Client: The target is a cyclophilin-like domain-containing protein from Fusobacterium.

Target sequence: MNLEKMFRKIYIILFSSFHFICKAVDIEESNMRIIEVIIKNEHYKVELEDNKSADIFLERLPLKIKVKELNGNEKYGIISKKIPSDRSYSGNIEVGDLMLYGDDCIVLFYKRFYTPYSYTKLGRVVEKDRLQKNISEADHNLEIIFTK

Starting minibinder sequence: DEELRQRLIEFAERVERESSDPEAREAAAEFRARLEKGFPLSSAMYEDLYPSLPNEAYRRAFEEALQ

The predicted pose of the binder on its target:
């Protein structure tokens, strides 16, 4: 393991503590950027995260993404224009989490689980229970539309 | 490319089969699942798998599979 990876791990740990404190402040002050996602003709609200990656994602709406199923946990789709990432989120995934993996993969989680893999958080679906009832592992060829 | 993707799948299968470390097996299983689904290979996938590998021998084997 090289020094670069070791310093990256230390940096992520420190940044995670700071990010947690900033999240608490953001919740109190947020007049949230709410967008919509359309899945199987149902409309859901998405609360966007307050970060640069989410800002760029917002600027590119409307965005239609063809998604594939992975693991019975998530739908993912590749976007043609990369979004700068900050891969600081790992561990516990919640239903409705909207993530960027790498710089070109939009991921919508519809189940709760643990992951050692790192993501950039873009936002979350508000109506978690409705989402979980509507979306399933059997939905293989969905188009998901994000709109302002 | 397709040949690289297949070598990496085989590497991940080896980790899943041989490692006694549950965390390494889980990370490798996720790596293999993404490759089989056609996920683009990226530095992010390397960065997420490499530290989860159980020892230096597996890290070297991973580096060799990447070539």

Consultant: All the structures and effects discussed here are computed predictions, and none has been tested experimentally.

Client: The first mutant has Glu30Ser and Arg34Lys, in the binder's helix 2. Glu30 hydrogen-bonds to target Asn71 and lies near the like-charged Glu74, while Arg34 hydrogen-bonds to target Tyr101 and Tyr119. Is the pair expected to enhance or reduce affinity?

Consultant: It is expected to reduce it, so the starting design remains the parent sequence, the one that further mutations build on. No reliable bound structure emerges. Serine probably falls short of target Asn71, and lysine cannot reproduce arginine's spread of hydrogen bonds, but either could be responsible.

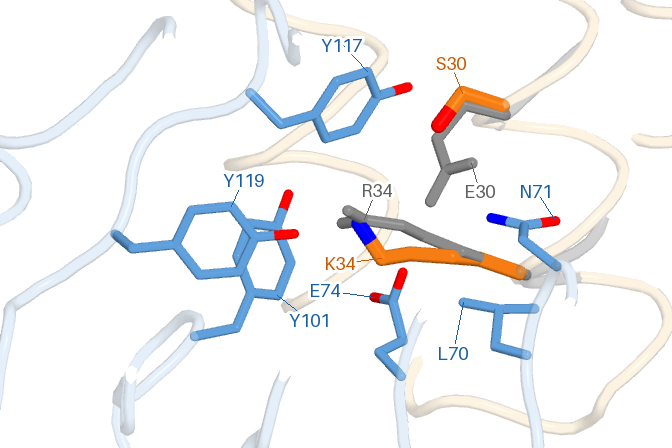
Glu30Ser and Arg34Lys overlaid on the parent pose near target Asn71, Tyr101 and Tyr119, with old side chains gray, new ones orange and target residues blue. In every panel, a dashed line is a polar contact in that particular model; the text goes by what most predictions agree on, which may be fewer bonds.

Client: Ala44, in helix 3, rests against target Arg87 and Tyr101, while Glu56, in helix 4, has no lasting contact. Does binding go up, down or stay flat with Ala44Ser and Glu56Val?

Consultant: Sharply down, by prediction, and the binder's placement becomes uncertain. Position 44 may need a small nonpolar side chain, though valine could also unsettle helix 4.

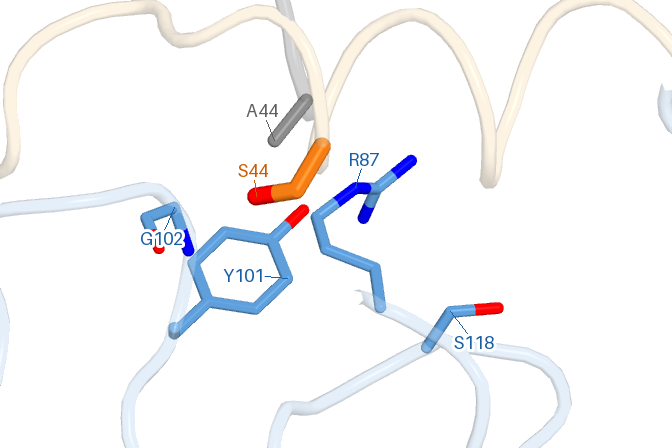
Ala44Ser overlaid on the parent pose near target Arg87 and Tyr101.

Client: Ala27, in helix 2, makes a backbone hydrogen bond to target Tyr117, and Tyr46, in helix 3, has no steady target partner. With Ala27Val and Tyr46Trp, does the binder hold on as well?

Consultant: Yes, and it is predicted to hold better, so this becomes the parent sequence. Val27 keeps the bond and nestles against target Pro116 and Tyr117, and the binder's Ala44 gains a backbone bond to target Arg87. Covering those loop rings plausibly helps, although Trp46, still without steady contact, could contribute indirectly.

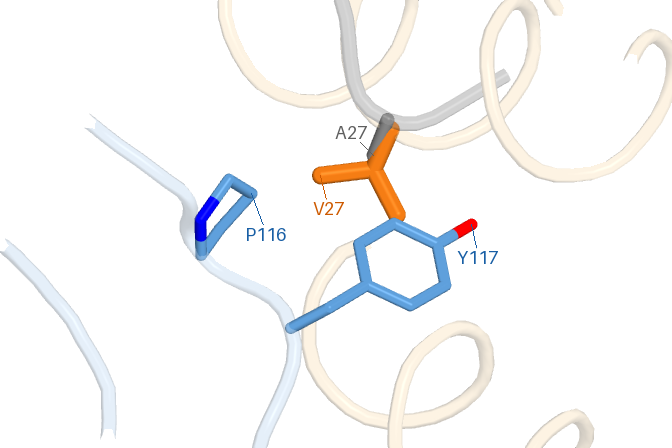
Ala27Val beside target Pro116 and Tyr117.

Client: In which direction do Glu30Lys, Arg34Lys and Glu47Asp push binding? Glu30 and Arg34 both lean on target Tyr117, and Glu47, in helix 3, forms a salt bridge with target Arg87.

Consultant: Steeply downward in the model, with no dependable pose. The lysines may disrupt helix 2's hydrogen bonds, and the shorter aspartate may struggle to reach target Arg87.

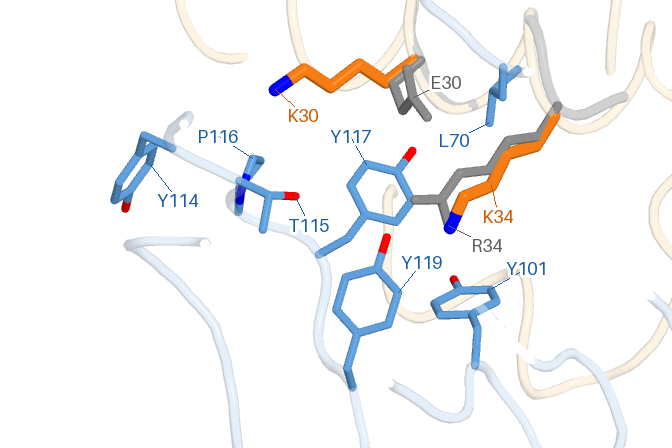
Glu30Lys and Arg34Lys overlaid on the parent pose near target Tyr101, Tyr117 and Tyr119.

Client: Would Arg34Trp with Asp48Val be a gain or a loss? Arg34 sits among the target's tyrosines. Asp48, in helix 3, pairs with target Arg87 and hydrogen-bonds to Tyr101 and Ser118.

Consultant: A large predicted loss, leaving no trustworthy view of the new contacts. Although aromatic, this patch seems to want polar partners for its hydroxyl groups and charge, which these hydrophobic replacements supply poorly.

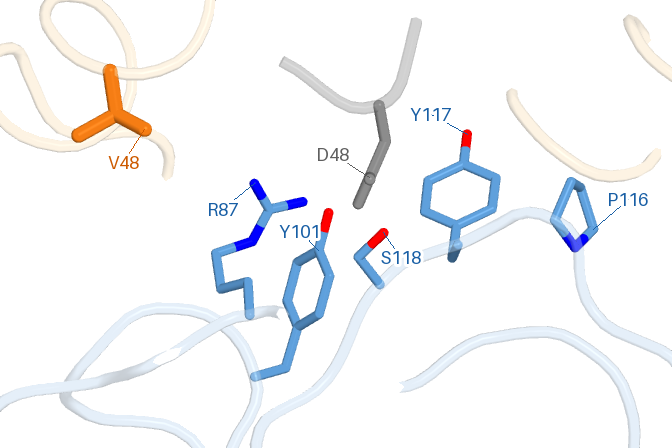
Asp48Val overlaid on the parent pose near target Arg87, Tyr101 and Ser118.

Client: Val27 touches target Pro116 and Tyr117, and Ala44 lies against target Arg87 and Tyr101. Should Val27Ile with Ala44Phe enhance or reduce affinity?

Consultant: It is expected to reduce it greatly, and no clear docking arrangement appears. Isoleucine is a modest step from valine, so the likelier cause is a bulky ring where the binder's backbone comes close to the target.

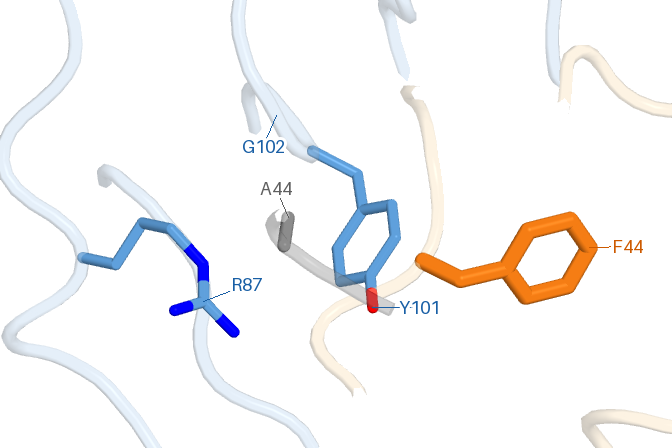
Ala44Phe overlaid on the parent pose near target Arg87, Tyr101 and Gly102.

Client: Up, down or flat for Glu26Ala with Glu30Ala? In helix 2, Glu26 has no stable contact, while Glu30 bonds to target Asn71 and rests on Tyr117.

Consultant: Far down, the prediction says, with the complex poorly defined. Losing Glu30's hydrogen bond and packing is a plausible cause, though removing two acids also shifts the binder's overall charge.

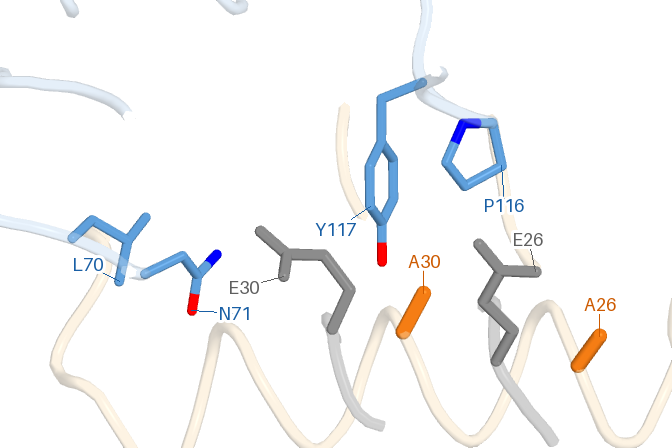
Glu26Ala and Glu30Ala near target Asn71, Pro116 and Tyr117.

Client: Does a mutant with Val27Ala and Lys37Gln hold on as well as before? Val27 covers target Pro116 and Tyr117. Lys37, in helix 2, touches target Leu70 and has a backbone hydrogen bond to Tyr76.

Consultant: Yes, and far better by prediction, making it the new parent sequence, with Trp46 retained. Gln37 still touches target Leu70 and trades the Tyr76 bond for bonds to the side chain and backbone of Asn71. The binder's Arg34 now also meets target Leu70, and its Pro40 meets target Tyr76. Since Ala27 gives up packing, the likelier source of the gain is glutamine, whose amide can both donate and accept hydrogen bonds.

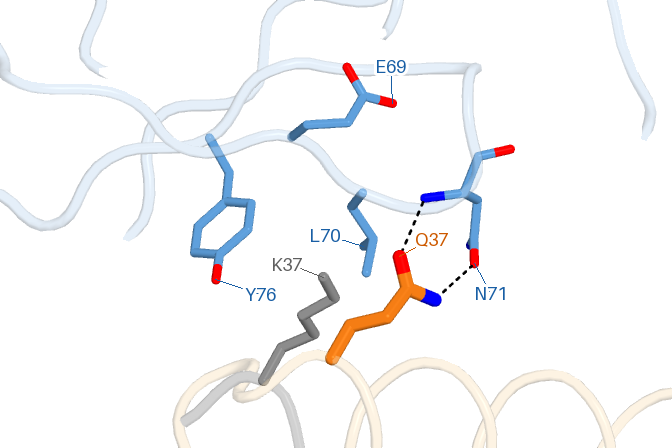
Lys37Gln beside target Leu70, Asn71 and Tyr76.

Client: Which way do Ala27Arg, Ala33Lys and Ala65Ile push binding? Ala27 has only its backbone bond to target Tyr117, Ala33 in the same helix grazes target Asn71, and Ala65 in helix 4 has no steady contact.

Consultant: Upward, as modelled, and all three enter the parent sequence. Arg27 keeps the bond, lies along target Pro116 and Tyr117, and hydrogen-bonds to the Pro116 backbone. The binder's Glu26 now touches that proline too. Lys33 and Ile65 add no contacts, so arginine's long stem and polar tip probably explain the gain, though their effect is not isolated.

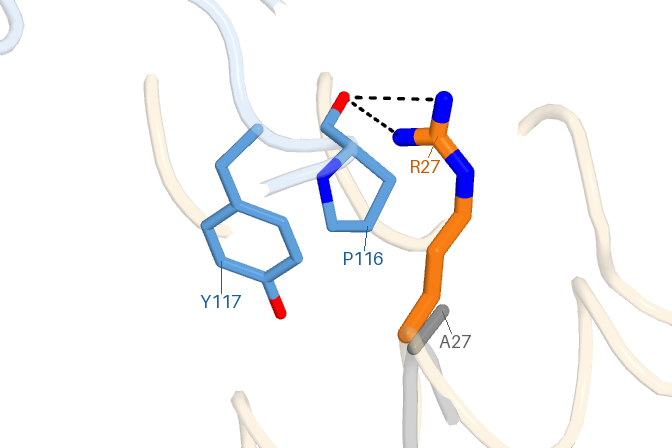
Ala27Arg beside target Pro116 and Tyr117.

Client: Are Arg27Lys, Phe31Tyr and Gln37Met together a gain or a loss? Arg27 bonds to target Pro116, the backbone of Phe31 in helix 2 to target Tyr117, and Gln37 to target Asn71.

Consultant: A heavy computed loss, without a settled pose. Methionine is close to glutamine in size but lacks its amide, so the bonds to target Asn71 presumably go. The shorter lysine and tyrosine's added hydroxyl may also cost something.

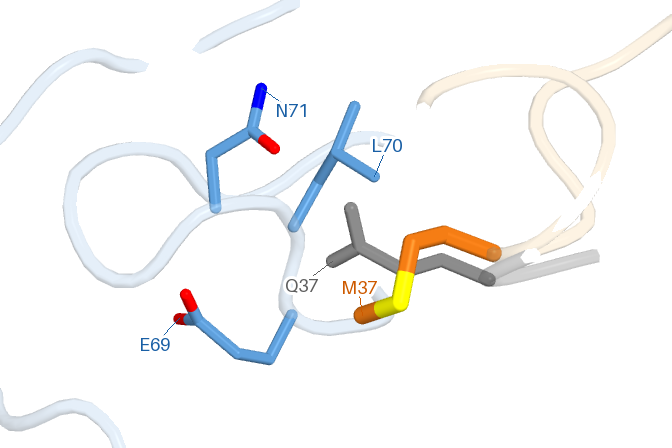
Gln37Met beside target Glu69, Leu70 and Asn71.

Client: In the binder's loop, Gly38 brushes target Tyr76, and Phe39 sits against target Leu70, Tyr76, Tyr101 and Cys105. Asp48 pairs with target Arg87. Are Gly38Asp, Phe39Asp and Asp48Glu expected to be enhancing or reducing?

Consultant: Strongly reducing is the expectation, and the binder cannot be placed reliably. A charge replacing Phe39 would face a largely hydrophobic patch. Losing glycine may also strain the loop, and glutamate may be too long at position 48.

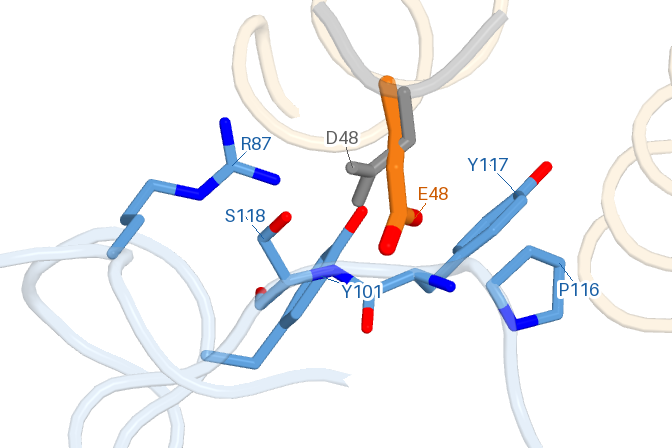
Asp48Glu overlaid on the parent pose near target Arg87, Tyr101 and Ser118.

Client: Glu30 bonds to target Asn71 near Glu74, and Asp48 links target Arg87, Tyr101 and Ser118. Up, down or flat for Glu30Arg with Asp48Trp?

Consultant: Down by a wide margin in the prediction, with no convincing complex. Arginine might seem to suit target Glu74, but any benefit is outweighed, perhaps because tryptophan removes a salt bridge and crowds a polar site.

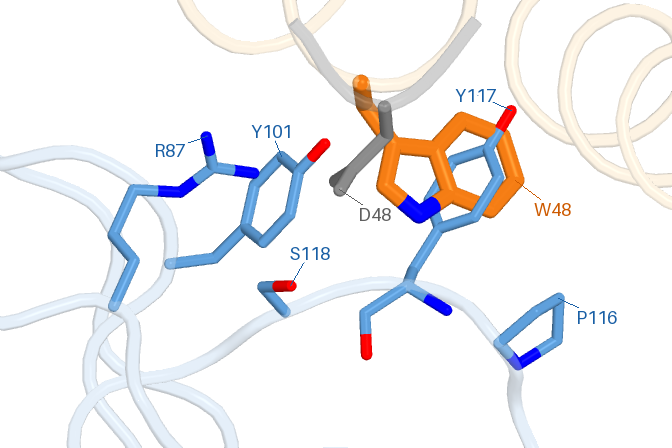
Asp48Trp overlaid on the parent pose near target Arg87, Tyr101 and Ser118.

Client: Does the binder keep its grip with Phe31Arg, Arg34Met and Glu47Asp? Phe31's backbone bonds to target Tyr117, Arg34 to target Tyr101 and Tyr119, and Glu47 pairs with target Arg87.

Consultant: No, it is predicted to hold on much less well, and its new contacts are unclear. Methionine cannot replace Arg34's hydrogen bonds, and an arginine one helical turn away apparently does not compensate.

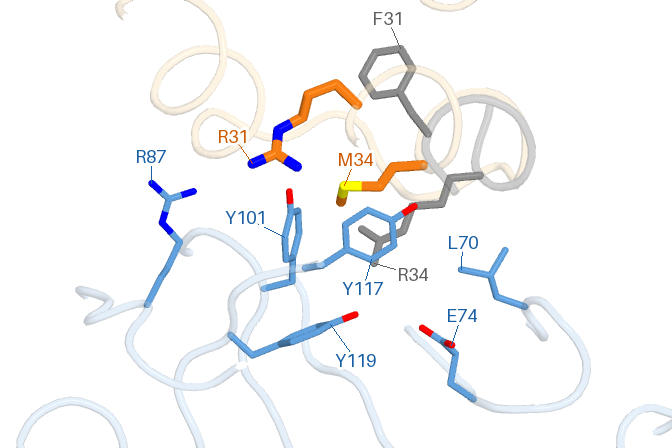
Phe31Arg and Arg34Met near target Tyr101, Tyr117 and Tyr119.

Client: Where do Phe31Ala, Phe39Val and Asp48Phe push binding? Phe31 meets target Tyr117 through its backbone, Phe39 covers the patch around target Leu70, and Asp48 pairs with target Arg87.

Consultant: Far downward, as computed, with no firm pose. Valine probably underfills the patch, and phenylalanine cannot form the salt bridge. Alanine could keep the backbone bond, so the contacts suggest no clear role for that mutation.

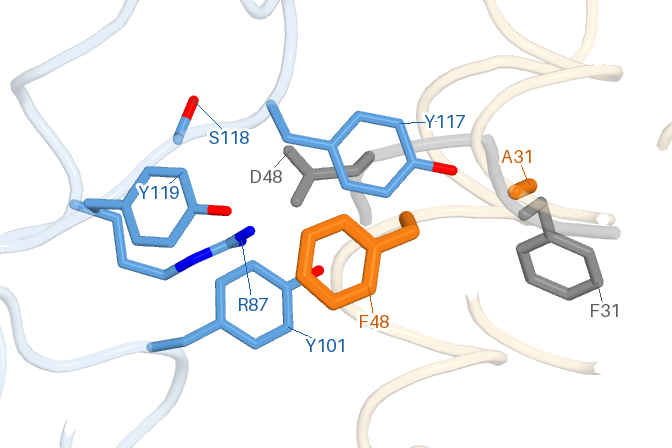
Phe31Ala and Asp48Phe overlaid on the parent pose near target Arg87, Tyr101 and Tyr117.

Client: Is Arg34Val with Glu47Gln a gain or a loss? Arg34 spans target Leu70, Tyr101, Tyr117 and Tyr119, and Glu47 offsets the charge of target Arg87.

Consultant: A major predicted loss, with the docking unresolved. Valine is likely too short to span those residues, while glutamine keeps glutamate's shape but drops its charge.

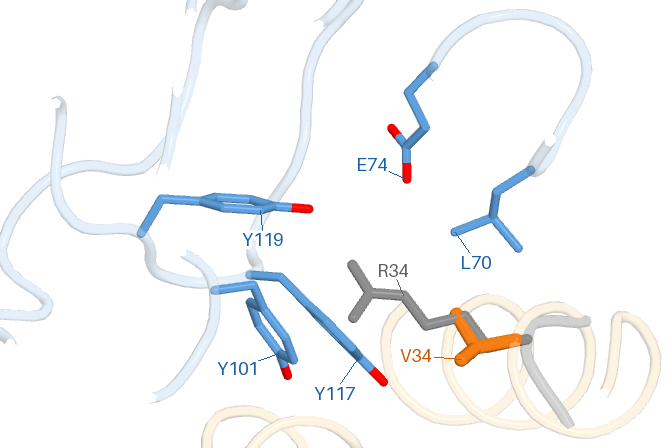
Arg34Val overlaid on the parent pose near target Leu70, Tyr101, Tyr117 and Tyr119.

Client: Arg27 lies along target Pro116, and Glu47 and Asp48 both pair with target Arg87. Should Arg27Phe, Glu47Asp and Asp48Leu enhance or reduce affinity?

Consultant: They are expected to reduce it severely, and no pose is reliable. Shortening one acid and removing the other probably loosens the hold on target Arg87, and phenylalanine's ring cannot hydrogen-bond to the target's Pro116 backbone.

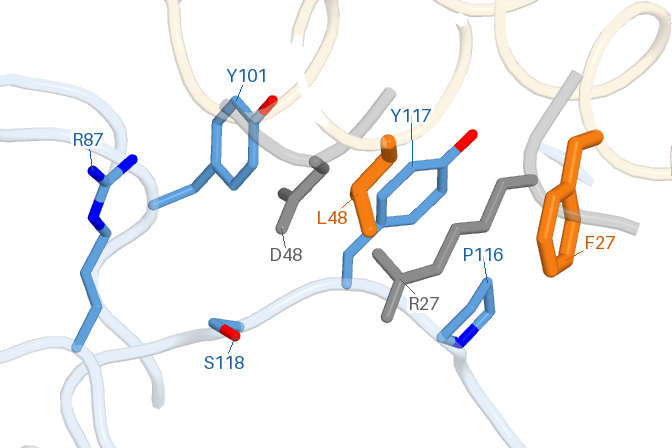
Arg27Phe and Asp48Leu near target Arg87, Pro116 and Tyr117.

Client: Up, down or flat for Arg34Leu, Glu47Gly and Asp48Thr? Arg34 bonds to the target's tyrosines, and both acids engage target Arg87.

Consultant: A long way down in the model, with the binder's position in doubt. Both salt bridges and arginine's hydrogen bonds would be gone, and glycine may weaken helix 3 as well.

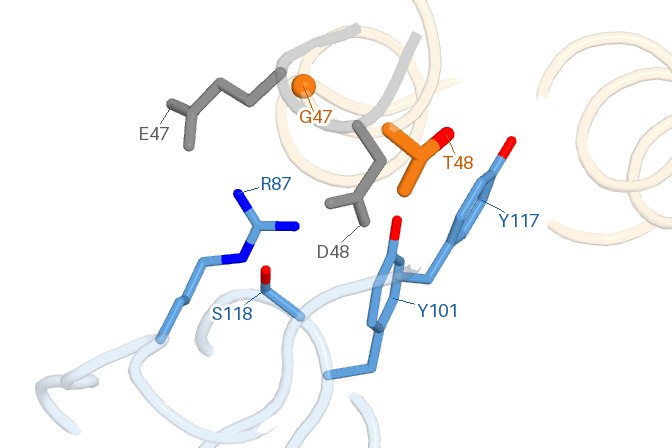
Glu47Gly and Asp48Thr overlaid on the parent pose near target Arg87, Tyr101 and Ser118.

Client: Gln37 bonds to target Asn71, and Ala44's backbone to target Arg87 and Tyr101. Does a mutant with Gln37Asn and Ala44Glu hold on as well?

Consultant: No, its predicted hold is far weaker. Asn37 still touches target Leu70 but loses the Asn71 bonds, probably by being one carbon shorter, and the binder's Arg34 loses its Leu70 contact. Glu44 keeps the backbone bonds and presses on target Arg87, Tyr101 and Gly102 without forming a salt bridge, so it may simply crowd the site.

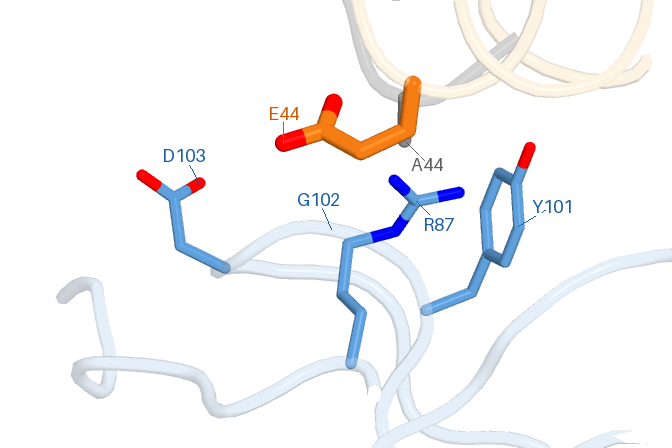
Ala44Glu beside target Arg87, Tyr101 and Gly102.

Client: Which design comes out best overall?

Consultant: The one carrying Ala27Arg, Ala33Lys, Lys37Gln, Tyr46Trp and Ala65Ile. It ranks far above the start, with a confidently predicted interface.

Its sequence: DEELRQRLIEFAERVERESSDPEARERAAEFRKRLEQGFPLSSAMWEDLYPSLPNEAYRRAFEEILQ

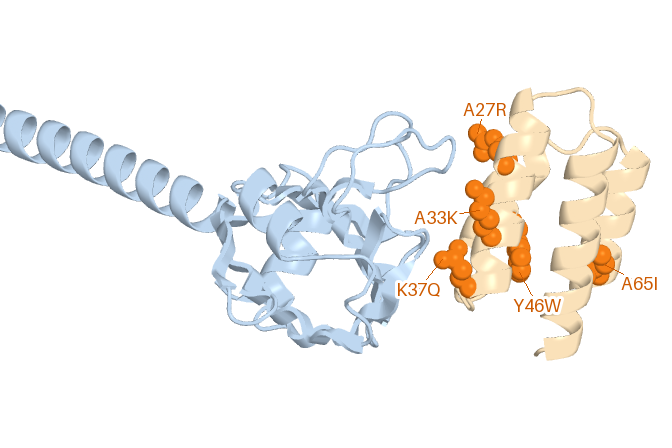
The whole final complex, with the target pale blue, the binder pale orange and side chains that differ from the start as orange spheres.

Client: What does this target want from a binder?

Consultant: The predictions favor polar partners for the target's tyrosines and Arg87. On the binder, that means Arg34 reaching target Tyr101 and Tyr119, with Glu47 and Asp48 pairing with target Arg87. They also favor a large aromatic at binder position 39 for the hydrophobic patch, and a small alanine at 44. Along helix 2, they favor Glu30 and Gln37 for bonding to target Asn71, and a side chain such as arginine at 27 to cover target Pro116 and Tyr117.

The things to avoid appear to be hydrophobic replacements at binder positions 34 and 48, added bulk at 44, a small or charged residue at 39, and shortening the polar side chains, even conservatively. Every mutant combines mutations, so each of these preferences remains an inference.